The target is the bacterial sulfur reduction protein DsrE.

Target sequence: MRVLFVVSSNPFSKDYTTIFNLVKELVKRGEVIIFFTGNGAYYTIRPETEELNKLGARLLYCAHSAHQRGIKETLPFFESSSTYNLSRIMLECQKVLSFN

Starting nanobody, numbered sequentially along the chain: EVQLLESGGGEVQPGGSLRLSCAASGFTFSDYYMSWYRQAPGKQREWVSTISTNGYPYYAESVKGRFTISRDNAKNTLYLQMSSLRAEDTAVYYCAAGDASNIFYRYDNEESMDYWGQGTLVTVKP

A model of the two together, with the target as the first chain:
């Protein structure tokens, strides 16, 4: 089962604990993609996200959102992407979870 | 034709070191996650280590701190430096490659691997 998380809430929202616990369970059942966009781009410099990657999730971010927020260099396990790729990924996933 | 050719296996005493190499050809090496897997006699093949296209390493808990994965994209070669070897490290070691453009790739999942080598035997003497 392929699950996509679309995360636009910032790292100081209460969403991270929920995201982490869901990812921890869902990676046992299939592929998990997390797409960080908007204020979610601030996750790309947060060291706690390494645990999401180590669980097996692919961590993508919107390059435009990161640029707008002054993020010049992300943590090494984040992959630069675009909203075009987001729409393509959504078509291939069975579940899409949004965190705003 | 894609080829992954492992070398550097052999016999070693407990506590010893070996360096494995995997020479790759027939694909764009720099676009692939590269991995080591191993299979002990009578056991299922297990993931050992993966290195991303940009050199970020991942390790199985059983080898963390003892093994170091590296890659040389100019030479199309993957390496595994093994140290502090133990009897349970005895296995056939396989090189594997997974396409990084596959968005559903998982670094520790052998189903994500597109290409496999023939293997090289590592024997740690009792």
């Amino acid at each position: 089962m392929r699950v996509l998380f679309v995360v636009s809430s910032n790292p100081f929202s209460k969403d991270y604990t929920t995201i982490f616990n869901l990812v921890k369970e869902l990676v046992k059942r299939g592929e998990v993609i997390i797409f960080f966009t908007g204020n979610g781009a601030y996750y790309t410099i947060r060291p706690e996200t390494e645990e999401l990657n180590k669980l097996g999730a692919r961590l993508l971010y919107c390059a435009h959102s990161a640029h707008q927020r002054g993020i010049k260099e992300t943590l090494p396990f984040f992959e630069s992407s675009s909203t075009y790729n987001l729409s393509r990924i959504m078509l291939e996933c069975q579940k899409v979870l949004s965190f705003n | 034709e894609v080829q992954l050719l492992e070398s550097g296996g052999g016999e070693v005493q407990p506590g010893g070191s070996l360096r494995l190499s995997c020479a790759a050809s027939g694909f764009t090496f720099s676009d692939y996650y590269m991995s080591w897997y191993r299979q002990a006699p009578g056991k299922q093949r297990e993931w050992v280590s993966t290195i991303s296209t940009n050199g970020y390493p991942y390790y199985a808990e059983s080898v963390k701190g003892r093994f170091t994965i590296s890659r040389d994209n100019a030479k199309n070669t993957l390496y595994l430096q093994m140290s502090s070897l133990r009897a349970e490290d005895t296995a056939v070691y396989y090189c594997a490659a997974g396409d990084a453009s596959n968005i559903f790739y998982r670094y520790d999942n052998e189903e994500s691997m597109d290409y496999w080598g023939q293997g090289t035997l590592v024997t740690v003497k009792p």

Every structure and binding outcome here comes from computation rather than measurement.

## Candidate 1

Is predicted binding lost with Tyr56Met and Tyr58Ala in the binder's CDR2 loop?

Result: Yes, it declines sharply. Tyr56 originally hydrogen-bonds to target Glu50 and rests against Pro76 and Phe77, while Tyr58 hydrogen-bonds to target Asn53. With both rings and their hydroxyls gone, the nanobody cannot be placed reliably, and neither mutation can be blamed alone.

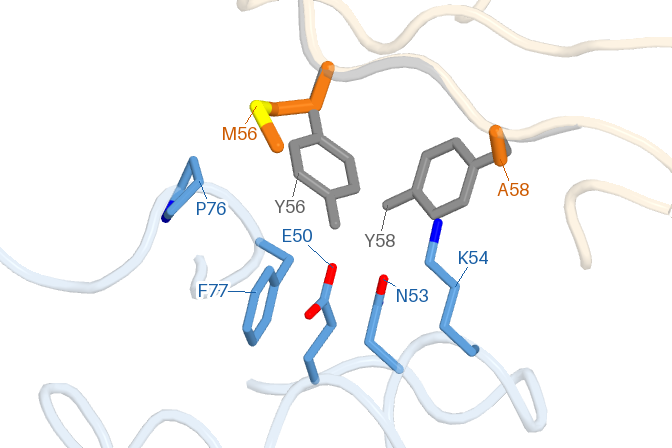
Tyr56Met and Tyr58Ala overlaid on the earlier pose, with old side chains gray, new ones orange, and target Glu50, Asn53, Pro76 and Phe77 blue. The close-ups each come from a single predicted structure, whose polar contacts are dashed; the description keeps to bonds found in a majority of the models.

## Candidate 2

Is Tyr58Lys alone predicted to bind more strongly than the starting design?

Result: No, far more weakly. The ring lying against target Asn53 is gone, and no dependable pose emerges. A positive charge may be unwelcome so near target Lys54.

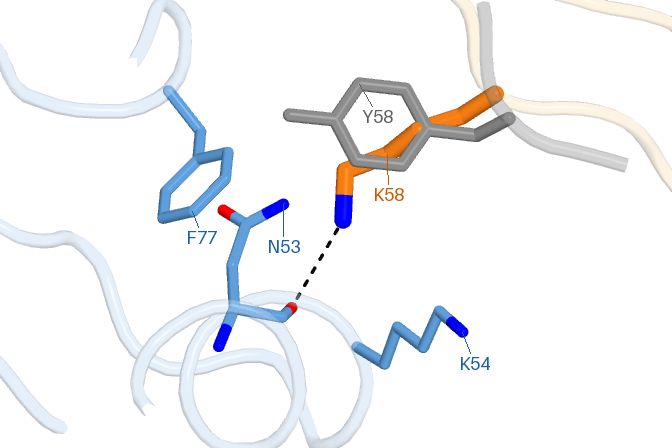
Tyr58Lys beside target Asn53, Lys54 and Phe77.

## Candidate 3

Would Ile103Gln, in CDR3, be a gain or a loss for modelled binding?

Result: A large loss. Ile103 sits against target Ile33, Leu60 and Ile89, and its backbone hydrogen-bonds to target Arg58. The variant's placement is uncertain, probably because a polar amide suits this hydrophobic patch poorly.

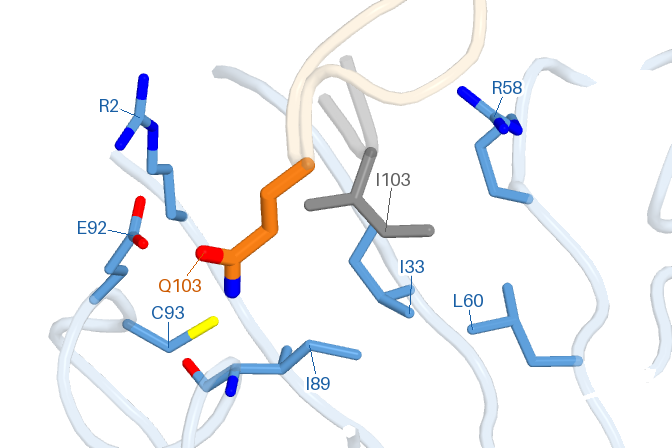
Ile103Gln overlaid on the earlier pose, near target Ile33, Leu60 and Ile89.

## Candidate 4

Does predicted binding suffer with Ile103Thr and Phe104Ser?

Result: Yes, badly. Phe104 extends its neighbour's packing across target Arg2, Glu31, Ile33, Glu92 and Cys93. Two small polar side chains presumably bury too little nonpolar surface, and no convincing complex forms in the model.

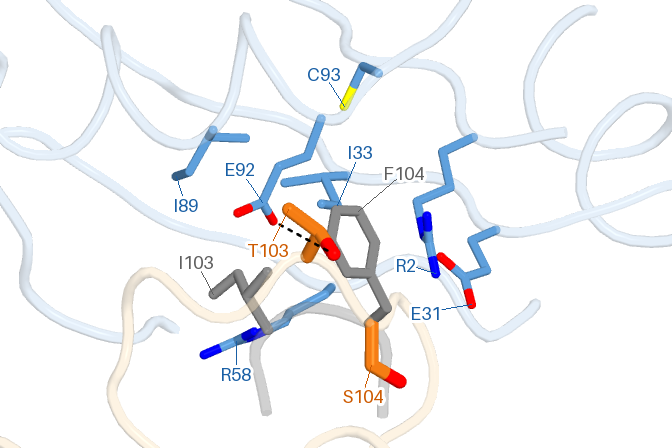
Ile103Thr and Phe104Ser near target Arg2, Ile33, Ile89 and Glu92.

## Candidate 5

Is the Tyr105Phe variant expected to be a stronger binder than the start?

Result: Yes, stronger, and it becomes the working design. Either ring at this CDR3 position only grazes target Arg58, so local contacts do not explain the gain. Elsewhere, binder Tyr56 now leans on target Lys54, the backbone of binder Pro57 hydrogen-bonds to that lysine, and binder Arg106 bonds to the backbone of target Gly30.

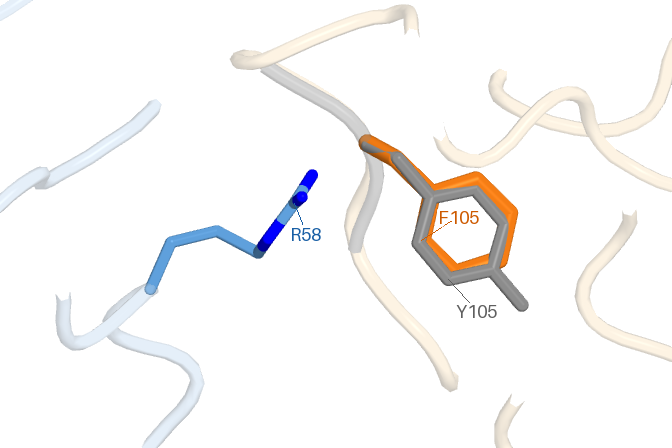
Tyr105Phe beside target Arg58.

## Candidate 6

Would Ile103Val help or hurt predicted binding?

Result: Neither one, so the working design keeps isoleucine. Valine, one carbon shorter, still meets target Ile33 and Ile89 but gives up Leu60 and the backbone bond to Arg58. A smaller branched hydrophobic side chain appears sufficient.

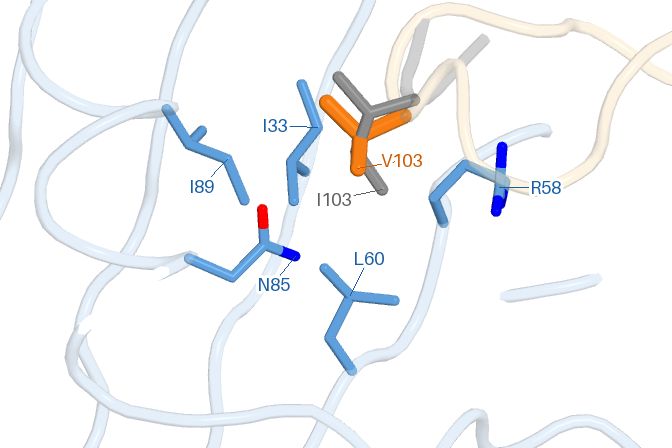
Ile103Val near target Ile33, Arg58, Leu60 and Ile89.

## Candidate 7

Is computed binding lost with Tyr56Asn and Ile103Leu?

Result: Yes, it falls steeply, leaving no trustworthy pose. Asparagine lacks the ring that covers target Lys54, Pro76 and Phe77, and leucine presents a different shape to the hydrophobic patch. Either or both could be responsible.

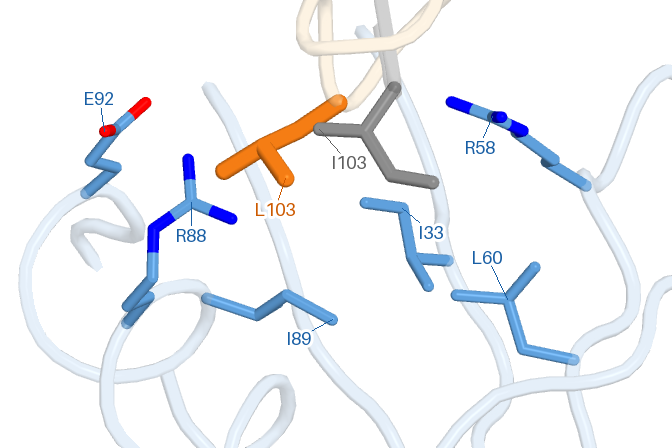
Ile103Leu near target Ile33, Leu60 and Ile89.

## Candidate 8

Does Arg106Tyr make a stronger predicted binder than the working design?

Result: No, a much weaker one. Arg106 in CDR3 lies along target Glu31 and hydrogen-bonds to the backbone of Val27 and Gly30. Tyrosine lacks its charge and multiple hydrogen-bond donors, which may be why the model finds no settled arrangement.

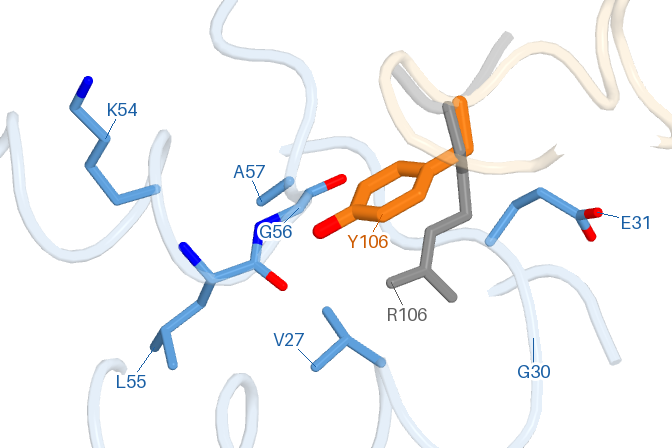
Arg106Tyr overlaid on the earlier pose, near target Val27, Gly30 and Glu31.

## Candidate 9

Would Tyr33Trp with Ser52Asn be a gain or a loss for predicted binding?

Result: A gain, and both join the working design. In CDR1, Tyr33 only brushes target Arg58 and Glu79, whereas the larger tryptophan packs against both. In CDR2, Ser52 has no lasting contact, but Asn52 hydrogen-bonds to the backbone of target Pro76. Binder Asn54 also engages Pro76 and the backbone of target Phe78, although binder Pro57 and Arg106 lose their hydrogen bonds. The credit belongs to the pair.

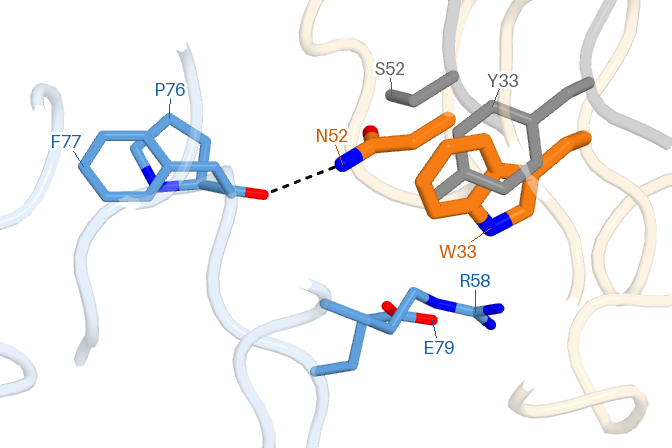
Tyr33Trp and Ser52Asn near target Arg58, Pro76 and Glu79.

## Candidate 10

Does modelled binding drop with Phe104Tyr?

Result: Yes, it declines. The ring keeps target Arg2, Ile33 and Glu92 but loses Glu31 and Cys93, and binder Trp33 comes away from target Arg58. The added hydroxyl may be awkward to bury here.

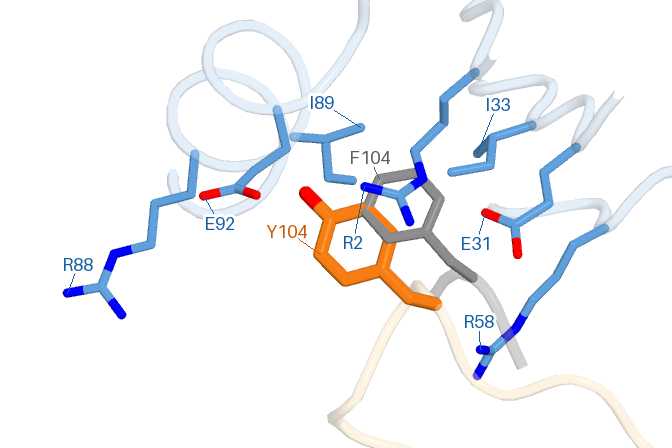
Phe104Tyr among target Arg2, Glu31, Ile33 and Glu92.

## Candidate 11

Is a variant with Phe104Pro and Phe105Ser predicted to bind more strongly than the working design?

Result: No, more weakly. Pro104 touches target Arg58 instead of the aromatic ring's partners, and binder Asn102 and Ile103 lose their backbone bonds to that arginine. New hydrogen bonds from binder Ser105, Trp33 and Ser101 to target Glu31, Glu79 and Arg88, respectively, apparently fail to compensate.

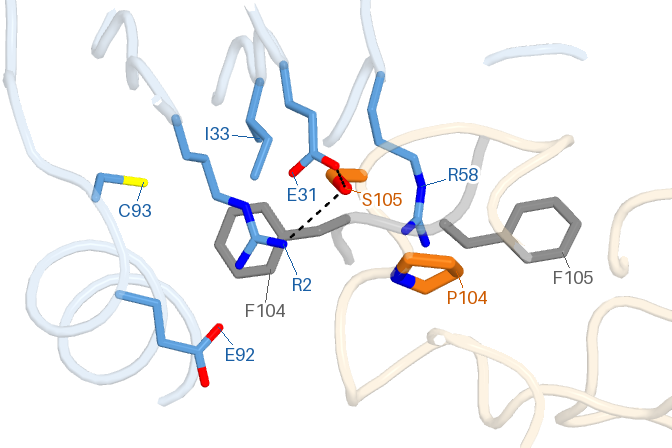
Phe104Pro and Phe105Ser near target Glu31, Ile33 and Arg58.

## Candidate 12

Would Asn52Leu raise or lower expected binding?

Result: Lower it, greatly. Leucine is similar in size, but its side chain cannot hydrogen-bond and scarcely reaches target Pro76. Binder Asn54 also loses target Pro76 and Phe78, and binder Trp33 loses its packing against target Glu79, suggesting that the amide organizes this whole region.

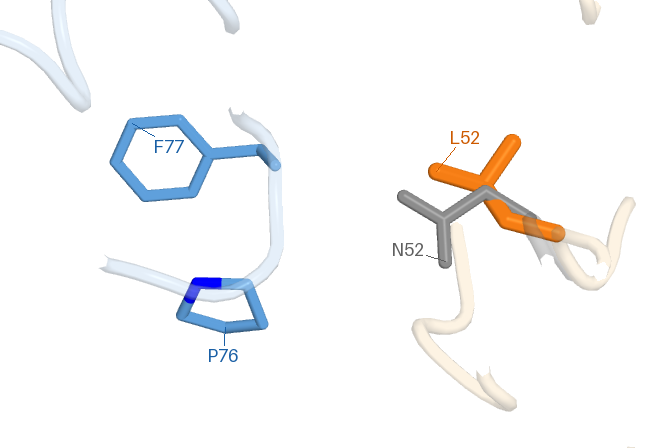
Asn52Leu beside target Pro76 and Phe77.

## Candidate 13

Is predicted binding lost with Tyr58Leu and Ile103Val?

Result: No, it improves, and both are carried forward. Leu58 trades tyrosine's contact with target Asn53 for packing against Lys54. Val103 covers target Ile33, Leu60 and Ile89 without the backbone bond to Arg58, and binder Arg106 regains its bonds to target Val27 and Gly30. Since valine alone is neutral in candidate 6, leucine is the likelier contributor, though the background differs.

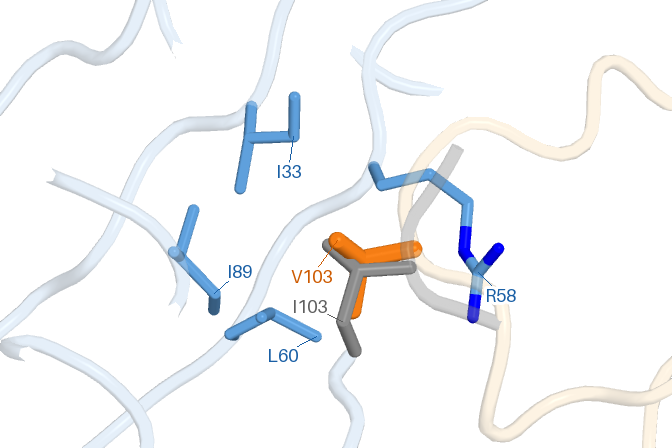
Ile103Val against target Ile33, Leu60 and Ile89.

## Candidate 14

Do Tyr56Pro and Val103Ile give a stronger modelled binder than the working design?

Result: No, a far weaker one, with no reliable placement. Isoleucine is tolerated at 103 in earlier designs, so suspicion falls on proline, which constrains the backbone and removes the tyrosine that meets target Glu50, Pro76 and Phe77.

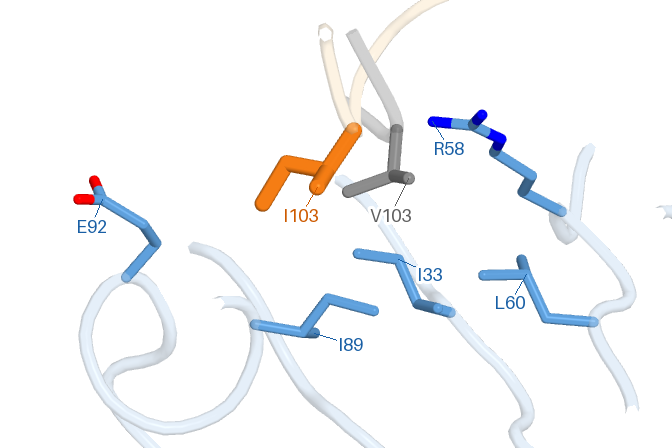
Val103Ile near target Ile33, Leu60 and Ile89.

## Candidate 15

Would Asp31Asn, in CDR1, be a gain or a loss for computed binding?

Result: Neither one, and the working design keeps aspartate. Neither side chain makes sustained contact with the target, so the charge here seems to matter little.

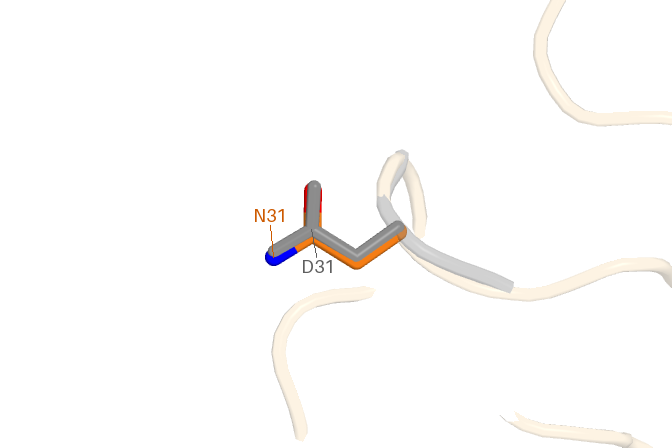
Asp31Asn, with no target residue close enough to draw.

## Candidate 16

Does predicted binding fall with Val103Thr and Arg106Lys?

Result: Yes, heavily. Lysine keeps arginine's contacts with target Val27, Gly30 and Glu31. Threonine keeps target Ile33 and Ile89, loses Leu60 and restores the backbone bond to Arg58. These contacts hardly explain so large a drop; a hydroxyl in the hydrophobic patch or poorer hydrogen bonding by lysine might.

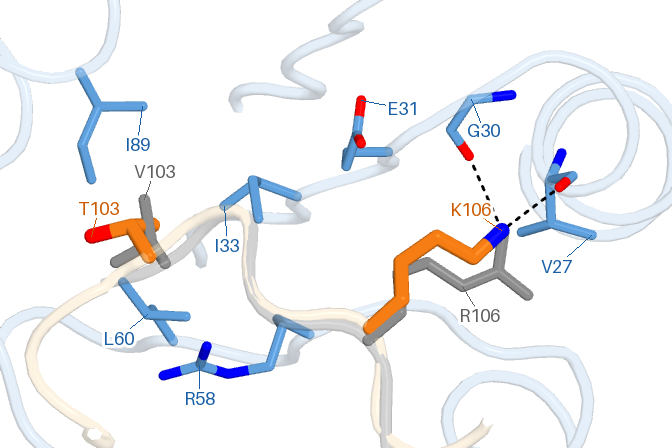
Val103Thr and Arg106Lys near target Val27, Gly30, Ile33 and Ile89.

## Candidate 17

Is a variant with Trp33His and Phe104Glu expected to bind more tightly than the working design?

Result: No, much less tightly, and its pose is unresolved. Histidine offers target Arg58 and Glu79 a smaller ring, while glutamate brings negative charge near target Glu31 and Glu92. Both are plausible causes.

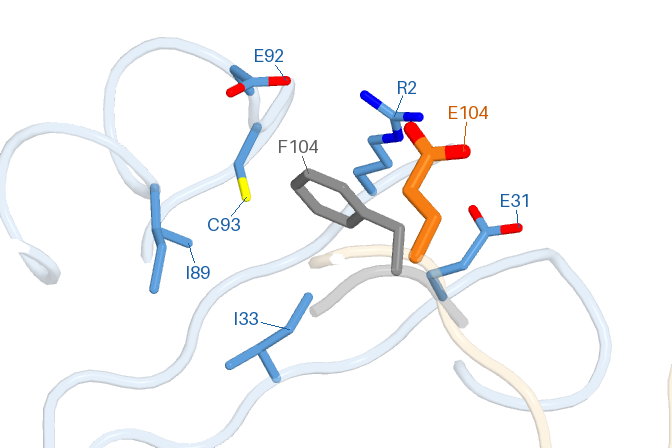
Phe104Glu overlaid on the earlier pose, near target Arg2, Glu31 and Glu92.

## Candidate 18

Would Tyr56Asp with Tyr107Phe help or hurt predicted binding?

Result: Hurt it, severely, leaving no credible pose. Aspartate may repel target Glu50, and phenylalanine lacks the hydroxyl through which Tyr107 in CDR3 bonds to the backbone of target Lys54. The two effects cannot be separated.

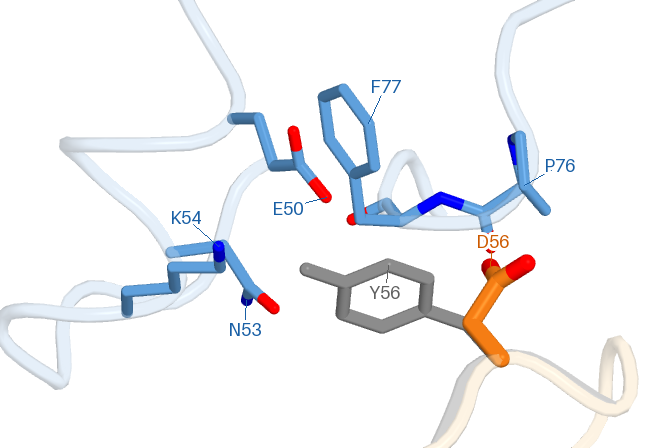
Tyr56Asp overlaid on the earlier pose, near target Glu50, Pro76 and Phe77.

## What the target wants

Candidate 13 is the best design overall, with far better predicted binding than the start and a confidently modelled interface. It carries Tyr33Trp, Ser52Asn, Tyr58Leu, Ile103Val and Tyr105Phe.

Final sequence: EVQLLESGGGEVQPGGSLRLSCAASGFTFSDYWMSWYRQAPGKQREWVSTINTNGYPLYAESVKGRFTISRDNAKNTLYLQMSSLRAEDTAVYYCAAGDASNVFFRYDNEESMDYWGQGTLVTVKP

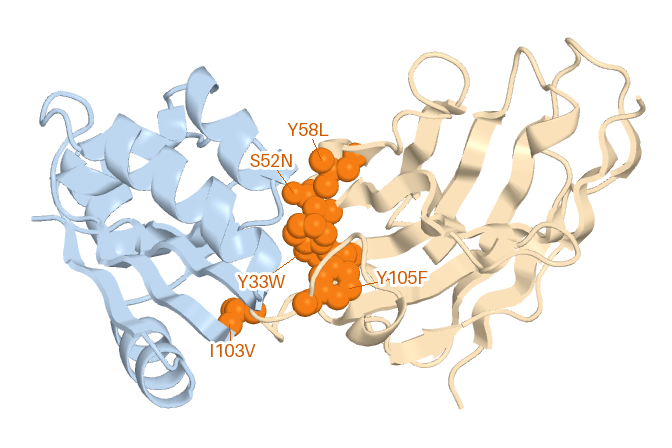
The final complex, with the target pale blue, the binder pale orange and side chains that differ from the start as orange spheres.

In CDR3, the predictions favor valine or isoleucine at 103 against target Ile33, Leu60 and Ile89, and phenylalanine at both 104 and 105. Binder Arg106 and Tyr107 hydrogen-bond to the target's backbone, while the backbone of binder Ala100 and Asn102 holds target Arg58.

In CDR1 and CDR2, they favor tryptophan at 33 against target Arg58 and Glu79, together with asparagine at 52, which joins binder Asn54 in bonding to the target's backbone around Pro76. Tyrosine appears to suit 56, although it is never replaced alone, and leucine suits 58 beside target Lys54.

The predictions argue against polar side chains at 103, an added hydroxyl or a missing aromatic ring at 104, lysine at 58, leucine at 52 and tyrosine at 106.